# Varying a nanobody against a Mov34/MPN/PAD-1 family protein

An arginine projected from a helix of the target, a Mov34/MPN/PAD-1 family protein from Sphingomonadaceae, and met two carboxylates and an aromatic ring of the starting nanobody. All structures and outcomes here were predicted by computer, and none was tested experimentally.

Target: MAVILSSCIKAELLDWASKAGTEEVCGLLLGQGNEVEQAVLTQNVAESRTRHFEIDPKALLAANKASRSGGPQIVGYFHSHPDPVEPVPSDMDIASAANDGRYWLIIGCGEVKAWLPRPDGDGKIEAFEPVAIIEG

Starting binder: EVQLVESGGGLVQPGGSLRLSCAASGFTFSIRYMAWFRQAPGKEREFVAESFKGLESDYGASVVGRFTMSRDDSKNTVYLQMNSLRAEDTAVYYCAAGRIRAGSVNIAYWGQGTLVTVSS

Modelled complex:
């Protein structure tokens, strides 16, 4: 019900989002369980980066390979909503989410908020639930 | 109707080879992620190989160097060439297909499986 995120990592996320102008930034959150140990900025490979994000598949697959080899796990993802868009999941975010139990951190309006996908009875994501961020 | 159909399984001697195929049909989108998994009796499903269009294939530790995955995108088909087979490779092999989602590759489709038995 909570995700652990150090102030250092939170500051990194805010910094990346502030420097991207009108484009969405995105990337991976690595760690264990509910603890984020590292944020990895990835290339946003979406066709329209001002309105959408897509994590570079090369980075995603490399992280999965490392996890299979005993490295850090993917505990979540992050992306930003350029001003003035609030850090709340869009309909597109819901449509894009997988039933993988991983946290989504969204940066917007100088804030970082955490969310967890909620599956329906068929496993399709119907909404995101807010998750508390605990600074560690 | 979306279908993944595996073929090429069978009985083979240790040290032998088999080539599995997985044909995909009924998709209305380009398939970018395909994978092979296997499940031996009494064990959990194990990752074997994955292929993402445009990237090098990757393999599970237990099969690297012996198995090779390839794609024929014109036929929506992936292959698993299995060489130097051993008794521990005995399993039902499953083909899987995934969609790109903004945050992840999500496996959405599974085939019925094809049995590979490695026996002396």
């Amino acid at each position: 019900m909570a995700v652990i995120l150090s102030s250092c990592i939170k500051a990194e996320l805010l910094d990346w989002a502030s420097k991207a102008g009108t484009e969405e930034v995105c990337g991976l959150l690595l760690g264990q369980g509910n603890e984020v140990e590292q944020a990895v900025l990835t290339q946003n490979v979406a066709e329209s980066r001002t309105r959408h994000f897509e994590i570079d598949p090369k980075a995603l697959l490399a992280a999965n390979k490392a996890s299979r080899s005993g490295g850090p796990q993917i505990v979540g993802y992050f992306h930003s909503h350029p001003d003035p868009v609030e850090p709340v999941p869009s309909d597109m975010d819901i449509a894009s989410a997988a039933n993988d139990g991983r946290y989504w951190l969204i940066i917007g309006c100088g804030e970082v908020k955490a969310w967890l996908p909620r599956p329906d009875g068929d496993g399709k994501i119907e909404a995101f639930e807010p998750v508390a961020i605990i600074e560690g | 109707e979306v279908q993944l159909v595996e073929s090429g399984g069978g009985l083979v001697q240790p040290g032998g080879s088999l080539r599995l195929s997985c044909a995909a049909s009924g998709f209305t989108f380009s398939i970018r992620y395909m994978a092979w998994f296997r499940q031996a009796p009494g064990k959990e499903r194990e990752f074997v190989a994955e292929s993402f269009k445009g990237l090098e294939s990757d393999y599970g530790a237990s099969v690297v160097g012996r198995f090779t995955m390839s794609r024929d995108d014109s036929k929506n088909t992936v292959y698993l060439q299995m060489n130097s087979l051993r008794a521990e490779d005995t399993a039902v092999y499953y083909c899987a297909a995934g969609r790109i989602r903004a945050g992840s590759v999500n496996i959405a489709y599974w085939g019925q499986g094809t049995l590979v038995t490695v026996s002396s």

Numbering is sequential along each chain, and substitutions always refer to the binder. Each mutant was made from the best design so far, the baseline, and only improvements were carried forward.

## p.Tyr33Ala, p.Ala102Val, p.Ser104Met

Binder Tyr33 touched target Leu61, and binder Ser104 touched target Tyr77. Binder Ala102 lay against target Phe53 and Ser96, sharing a backbone hydrogen bond with Ile55. After the substitutions, the binder was predicted to hold on far more loosely. No reliable pose emerged to show why.

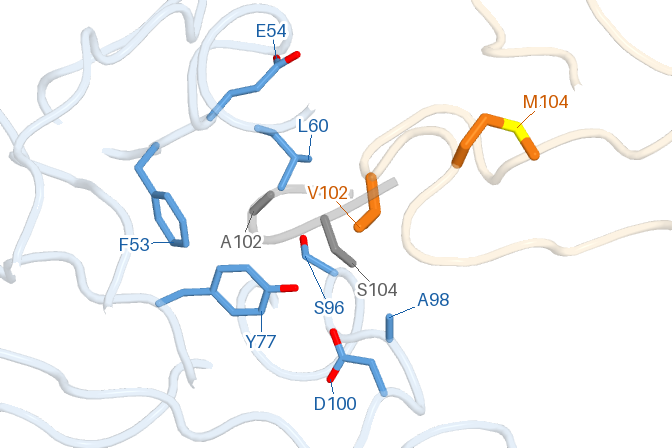
p.Ala102Val and p.Ser104Met overlaid on the earlier pose (old side chains gray, new orange), with target Phe53, Tyr77 and Ser96 in blue. These views use one predicted model apiece and draw its polar contacts as dashes; the text goes by what most predictions agree on, which may be fewer bonds.

## p.Glu50Asp, p.Phe52Leu, p.Ser104Asp

Binder Glu50 formed a salt bridge with target Arg68, binder Phe52 covered target Pro57 and Leu61, and binder Ser104 met target Tyr77. The mutant greatly underperformed the baseline in prediction, and its placement was uncertain. The shorter aspartate at 50 may have reached the arginine poorly.

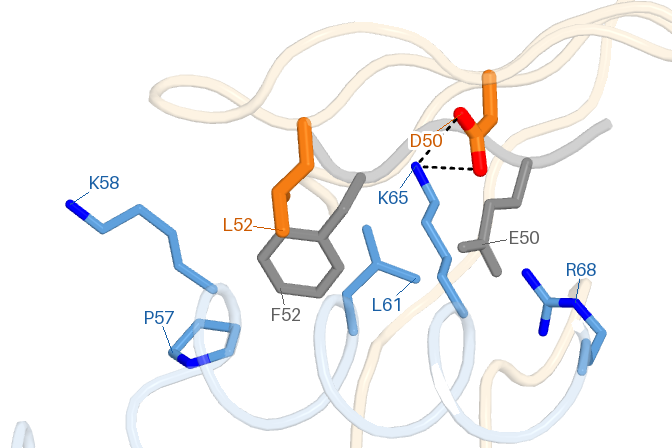
p.Phe52Leu and p.Glu50Asp near target Pro57, Leu61 and Arg68.

## p.Tyr33His, p.Asp58Tyr

Binder Tyr33 rested on target Leu61, while binder Asp58 paired with target Lys65 and Arg68. Predicted binding dropped steeply. No dependable pose remained, but losing a charge between two basic residues was a plausible cost.

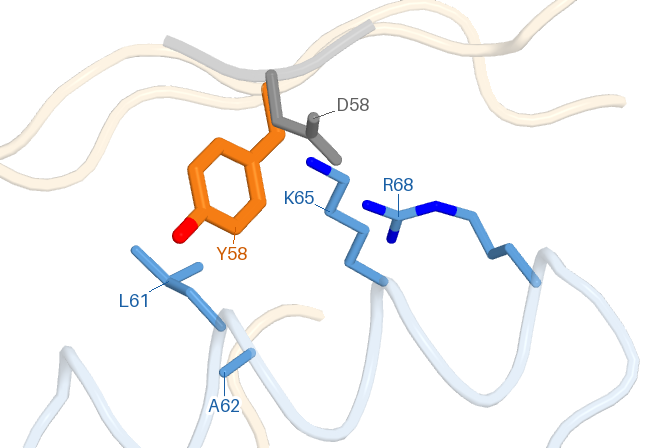
p.Asp58Tyr near target Lys65 and Arg68.

## p.Tyr33His, p.Phe52Ile, p.Asn106Arg

The binder's rings at 33 and 52 shared target Leu61, and binder Asn106 touched target Ala98. With these replaced, computed affinity fell sharply. The pose was unresolved; poorer coverage of the leucine may have contributed.

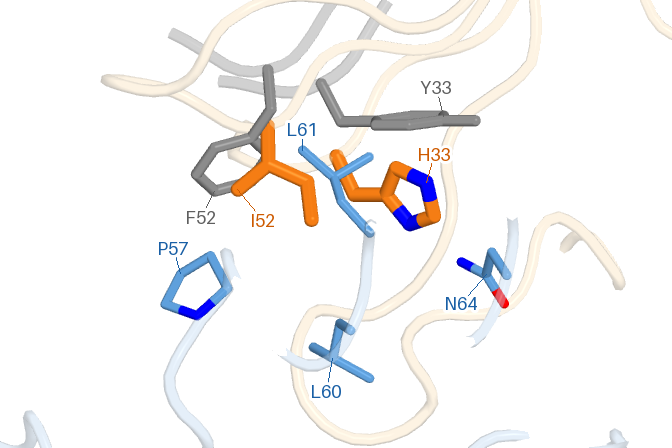
p.Phe52Ile and p.Tyr33His near target Pro57 and Leu61.

## p.Leu55His, p.Gly103Thr

Binder Leu55 contacted target Pro57 and Lys58, and the backbone of binder Gly103 hydrogen-bonded to target Tyr77. If both were substituted, binding was expected to stay about the same. Histidine kept only the lysine contact, while threonine leaned on the tyrosine, suggesting an even trade.

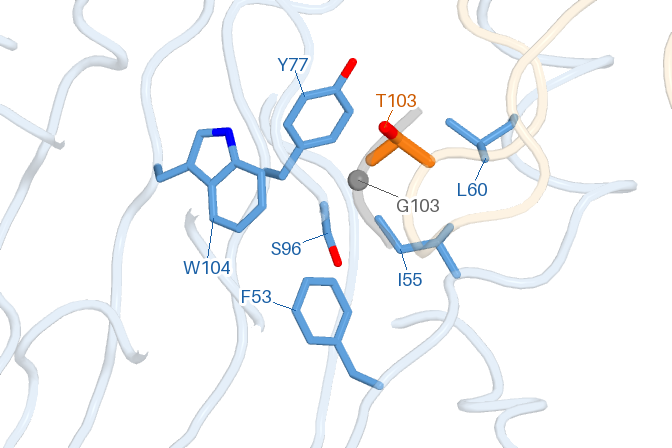
p.Gly103Thr near target Phe53, Tyr77 and Trp104.

## p.Phe52Gly, p.Asp58Ser, p.Asn106Thr

These substitutions removed the ring on target Pro57 and Leu61, the carboxylate beside Lys65 and Arg68, and the amide against Ala98. The modelled binder held on far more loosely and had no trustworthy pose, perhaps from losing packing and charge pairing together.

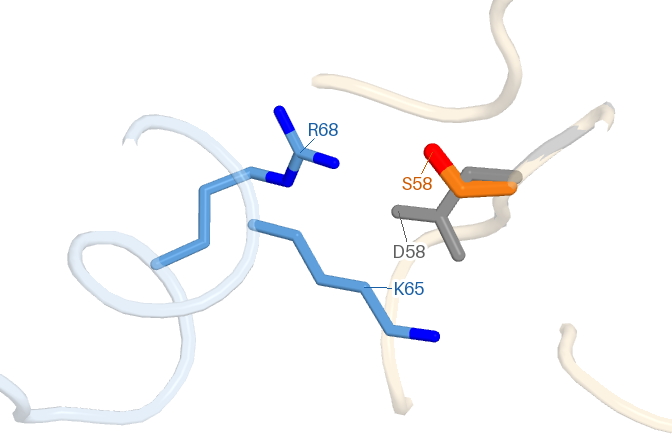
p.Asp58Ser overlaid on the earlier pose, near target Lys65 and Arg68.

## p.Gly103Phe, p.Val105Leu

In the binder's CDR3, Gly103 offered target Tyr77 only a backbone hydrogen bond, and Val105 touched target Leu60. The mutant outperformed the baseline in prediction and replaced it.

The new ring nestled among target Cys26, Phe53, Ile55, Tyr77, Phe78, His79 and Trp104, whereas the leucine only grazed the helix. Filling this largely aromatic pocket may have outweighed losses elsewhere, including the salt bridge from binder Arg32 to target Glu54, although neither substitution was tested alone.

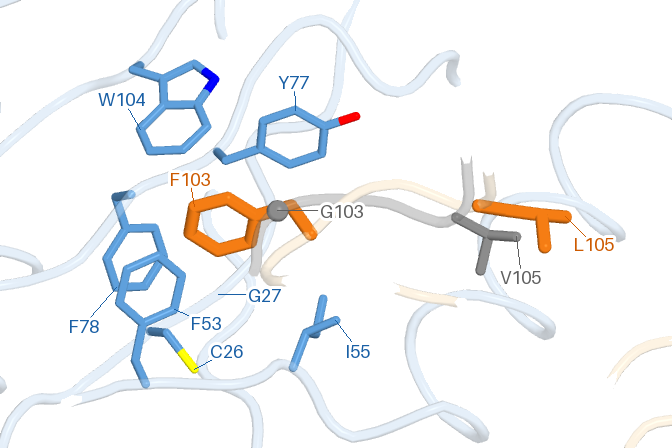
p.Gly103Phe and p.Val105Leu with target Phe53, Tyr77 and Trp104.

## p.Tyr33Asn, p.Asp58Gly

Binder Tyr33 still touched target Leu61, and binder Asp58 bridged target Lys65 and Arg68. Predicted binding dropped far below the baseline. The pose was uncertain, but neither replacement offered the ring or charge that probably sustained those contacts.

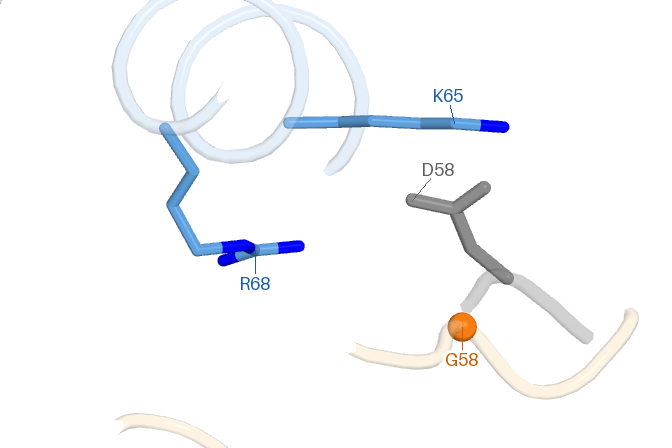
p.Asp58Gly near target Lys65 and Arg68.

## p.Glu50Met, p.Leu55Ala, p.Ile100Val

The binder's glutamate paired with target Arg68, its leucine met target Pro57 and Lys58, and its isoleucine met target Pro57 and Leu60. On their replacement, computed affinity fell heavily. Without a credible pose, lost charge and reduced nonpolar bulk both remained possible causes.

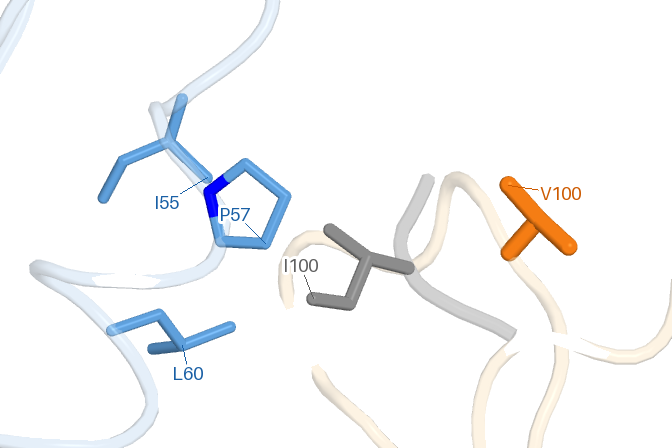
p.Ile100Val overlaid on the earlier pose, near target Ile55, Pro57 and Leu60.

## p.Glu50Tyr, p.Phe52Leu

In the binder's CDR2, Glu50 faced target Arg68 and Phe52 covered target Pro57 and Leu61. If both were substituted, binding was expected to weaken greatly. No pose was convincing. Aspartate, methionine and tyrosine at 50 had all accompanied losses, suggesting that both charge and reach mattered, though none was tried alone.

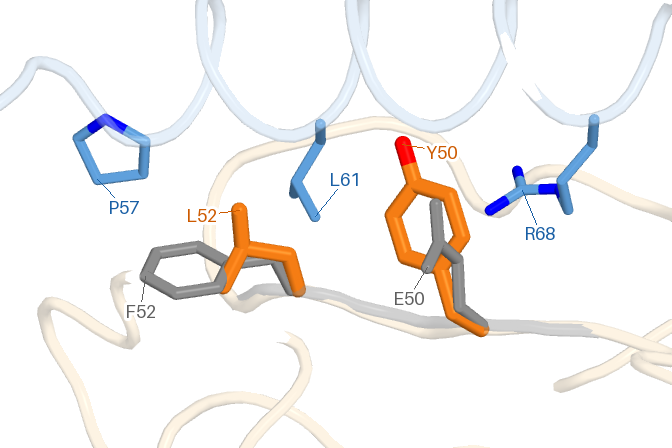
p.Glu50Tyr and p.Phe52Leu overlaid on the earlier pose, near target Pro57, Leu61 and Arg68.

## p.Phe52Tyr, p.Lys53Arg, p.Phe103Gly

Binder Phe52 lay on the target helix, binder Lys53 had no steady partner, and binder Phe103 filled the pocket. After substitution, the modelled binder held on about as tightly as the baseline, which was retained.

Tyrosine preserved the contacts with target Pro57 and Leu61, glycine merely skimmed the pocket, and binder Ile100 gained target Leu61. Either other changes compensated, or the pocket ring mattered less than its contacts implied.

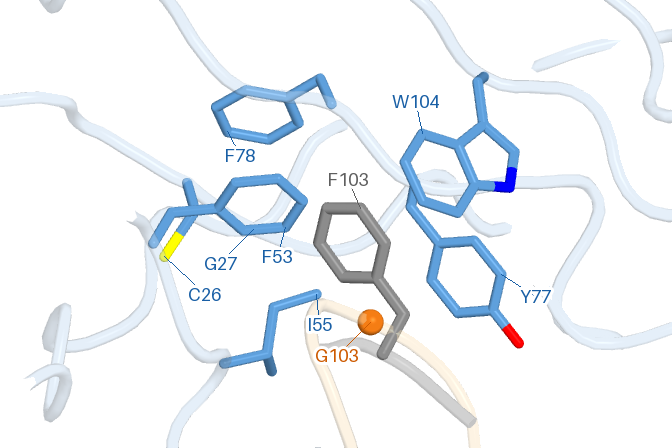
p.Phe103Gly near target Phe53, Tyr77 and Trp104.

## p.Arg99Lys, p.Arg101Gly, p.Ala102Pro

Binder Arg99 lacked a steady contact, and binder Arg101 hydrogen-bonded to the backbone of target Ala95. Binder Ala102 touched target Phe53 and bonded to the backbone of Ile55. Predicted binding rose, making this mutant the baseline.

Proline kept alanine's interactions and added target Ser96; lysine and glycine made only glancing contacts. Binder Arg32 regained target Glu54, while target Leu61 exchanged binder Tyr33 and Phe52 for binder Glu50. Proline's restricted backbone may have steadied the loop, but its share was not isolated.

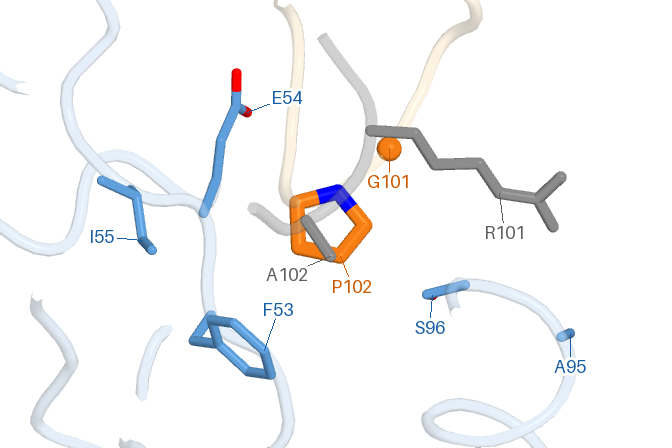
p.Ala102Pro and p.Arg101Gly near target Phe53, Ile55 and Ser96.

## p.Phe52Ser, p.Asn106Leu

Binder Phe52 now rested on target Pro57, and binder Asn106 brushed target Tyr77, Ser96 and Ala98. With these replaced, computed affinity fell sharply. Serine scarcely reached target Leu61, leucine found no steady partner, and the salt bridge to target Glu54 disappeared. Like every earlier nonaromatic replacement at 52, serine accompanied a large loss, suggesting that the helix favored a broad ring.

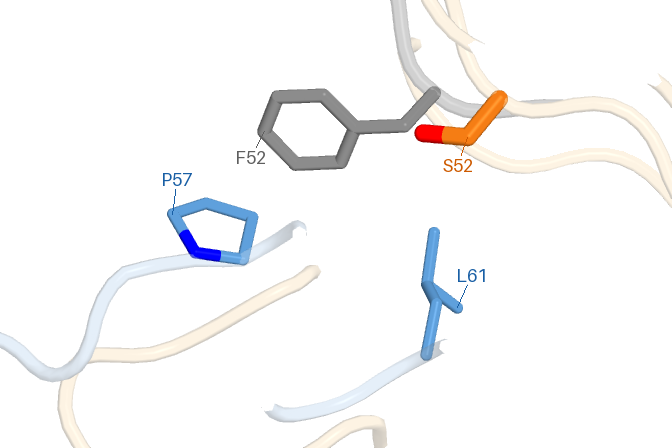
p.Phe52Ser near target Pro57 and Leu61.

## p.Ile100Pro, p.Ser104Phe

Binder Ile100 by now had no steady contact, and binder Ser104 only grazed target Glu54, Pro57 and Leu60. If both were substituted, binding was expected to improve, and this mutant became the baseline.

The phenylalanine covered target Pro57, Leu60 and Leu61, while the proline had no lasting partner. Binder Tyr33 and Phe52 returned to target Leu61, and binder Lys99 bonded to the backbone of target Ser96, although the bond to target Ile55 was lost. Burying nonpolar helix surface probably helped, perhaps alongside a reshaped loop.

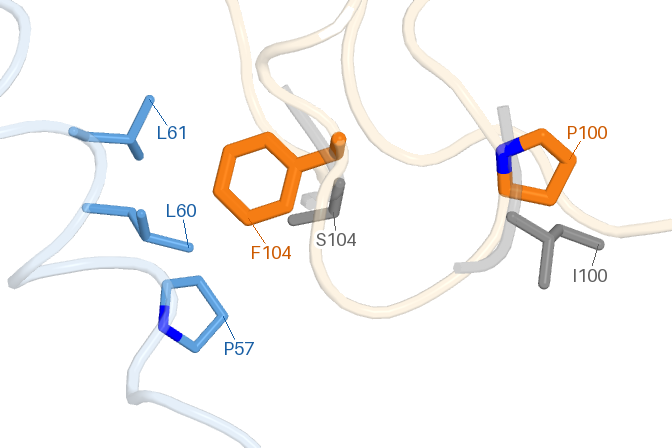
p.Ser104Phe and p.Ile100Pro near target Pro57, Leu60 and Leu61, with the old binder overlaid on the new pose.

## p.Leu55Trp, p.Asp58Gln, p.Phe104Val

Binder Leu55 touched target Lys58, binder Asp58 paired with target Lys65 and Arg68, and binder Phe104 covered the helix. After substitution, the modelled binder held on far more loosely. Tryptophan added target Leu61, but glutamine formed no salt bridges and valine kept only target Pro57. Those losses apparently outweighed the gains, including a restored backbone bond to target Ile55.

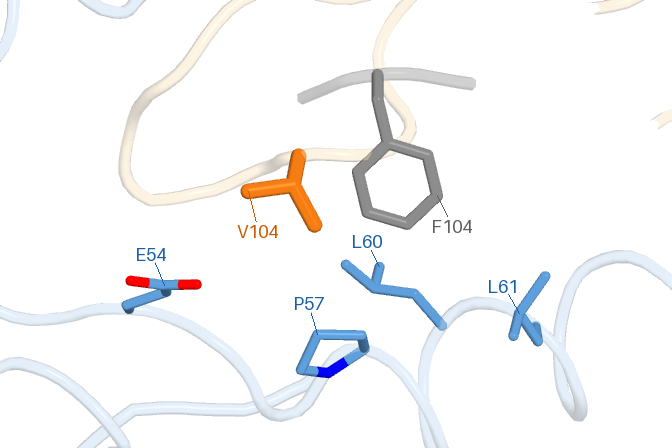
p.Phe104Val near target Pro57, Leu60 and Leu61.

## p.Phe103Ala, p.Phe104Ser

Binder Phe103 contacted target Phe53, Tyr77, Ser96 and Trp104, while binder Phe104 covered target Pro57, Leu60 and Leu61. The mutant underperformed the baseline in prediction. Alanine retained only target Tyr77, and serine hardly reached the helix. Reduced nonpolar burial was the likely cost, though the two rings' contributions could not be separated.

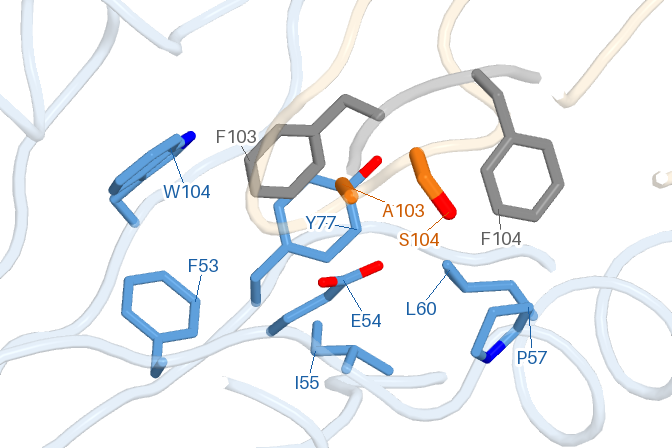
p.Phe103Ala and p.Phe104Ser near target Phe53, Pro57, Leu60 and Tyr77.

## What the predictions favored

The best design combined p.Arg99Lys, p.Ile100Pro, p.Arg101Gly, p.Ala102Pro, p.Gly103Phe, p.Ser104Phe and p.Val105Leu, all in CDR3. It had a confidently modelled interface and was predicted to bind far better than the starting nanobody.

Final binder: EVQLVESGGGLVQPGGSLRLSCAASGFTFSIRYMAWFRQAPGKEREFVAESFKGLESDYGASVVGRFTMSRDDSKNTVYLQMNSLRAEDTAVYYCAAGKPGPFFLNIAYWGQGTLVTVSS

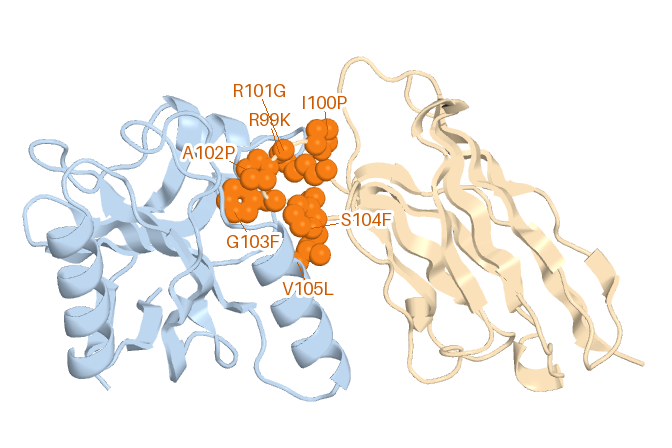
The final complex, with the target pale blue, the binder pale orange and substituted side chains as orange spheres.

The predictions favored acidic binder residues, Glu50 and Asp58, opposite the basic patch of target Lys65 and Arg68. They favored aromatic rings at binder 33, 52 and 104 over the nonpolar patch of target Pro57, Leu60 and Leu61, with phenylalanine or tyrosine acceptable at 52. Binder Phe103 suited the pocket beside target Tyr77 and Trp104, although one mutant matched its baseline without it, and prolines at binder 100 and 102 accompanied gains.

Because substitutions always came in groups, these preferences remained inferences. The changes most consistently disfavored were neutralizing binder 50 or 58 and replacing the rings at binder 33, 52 or 104 with smaller side chains.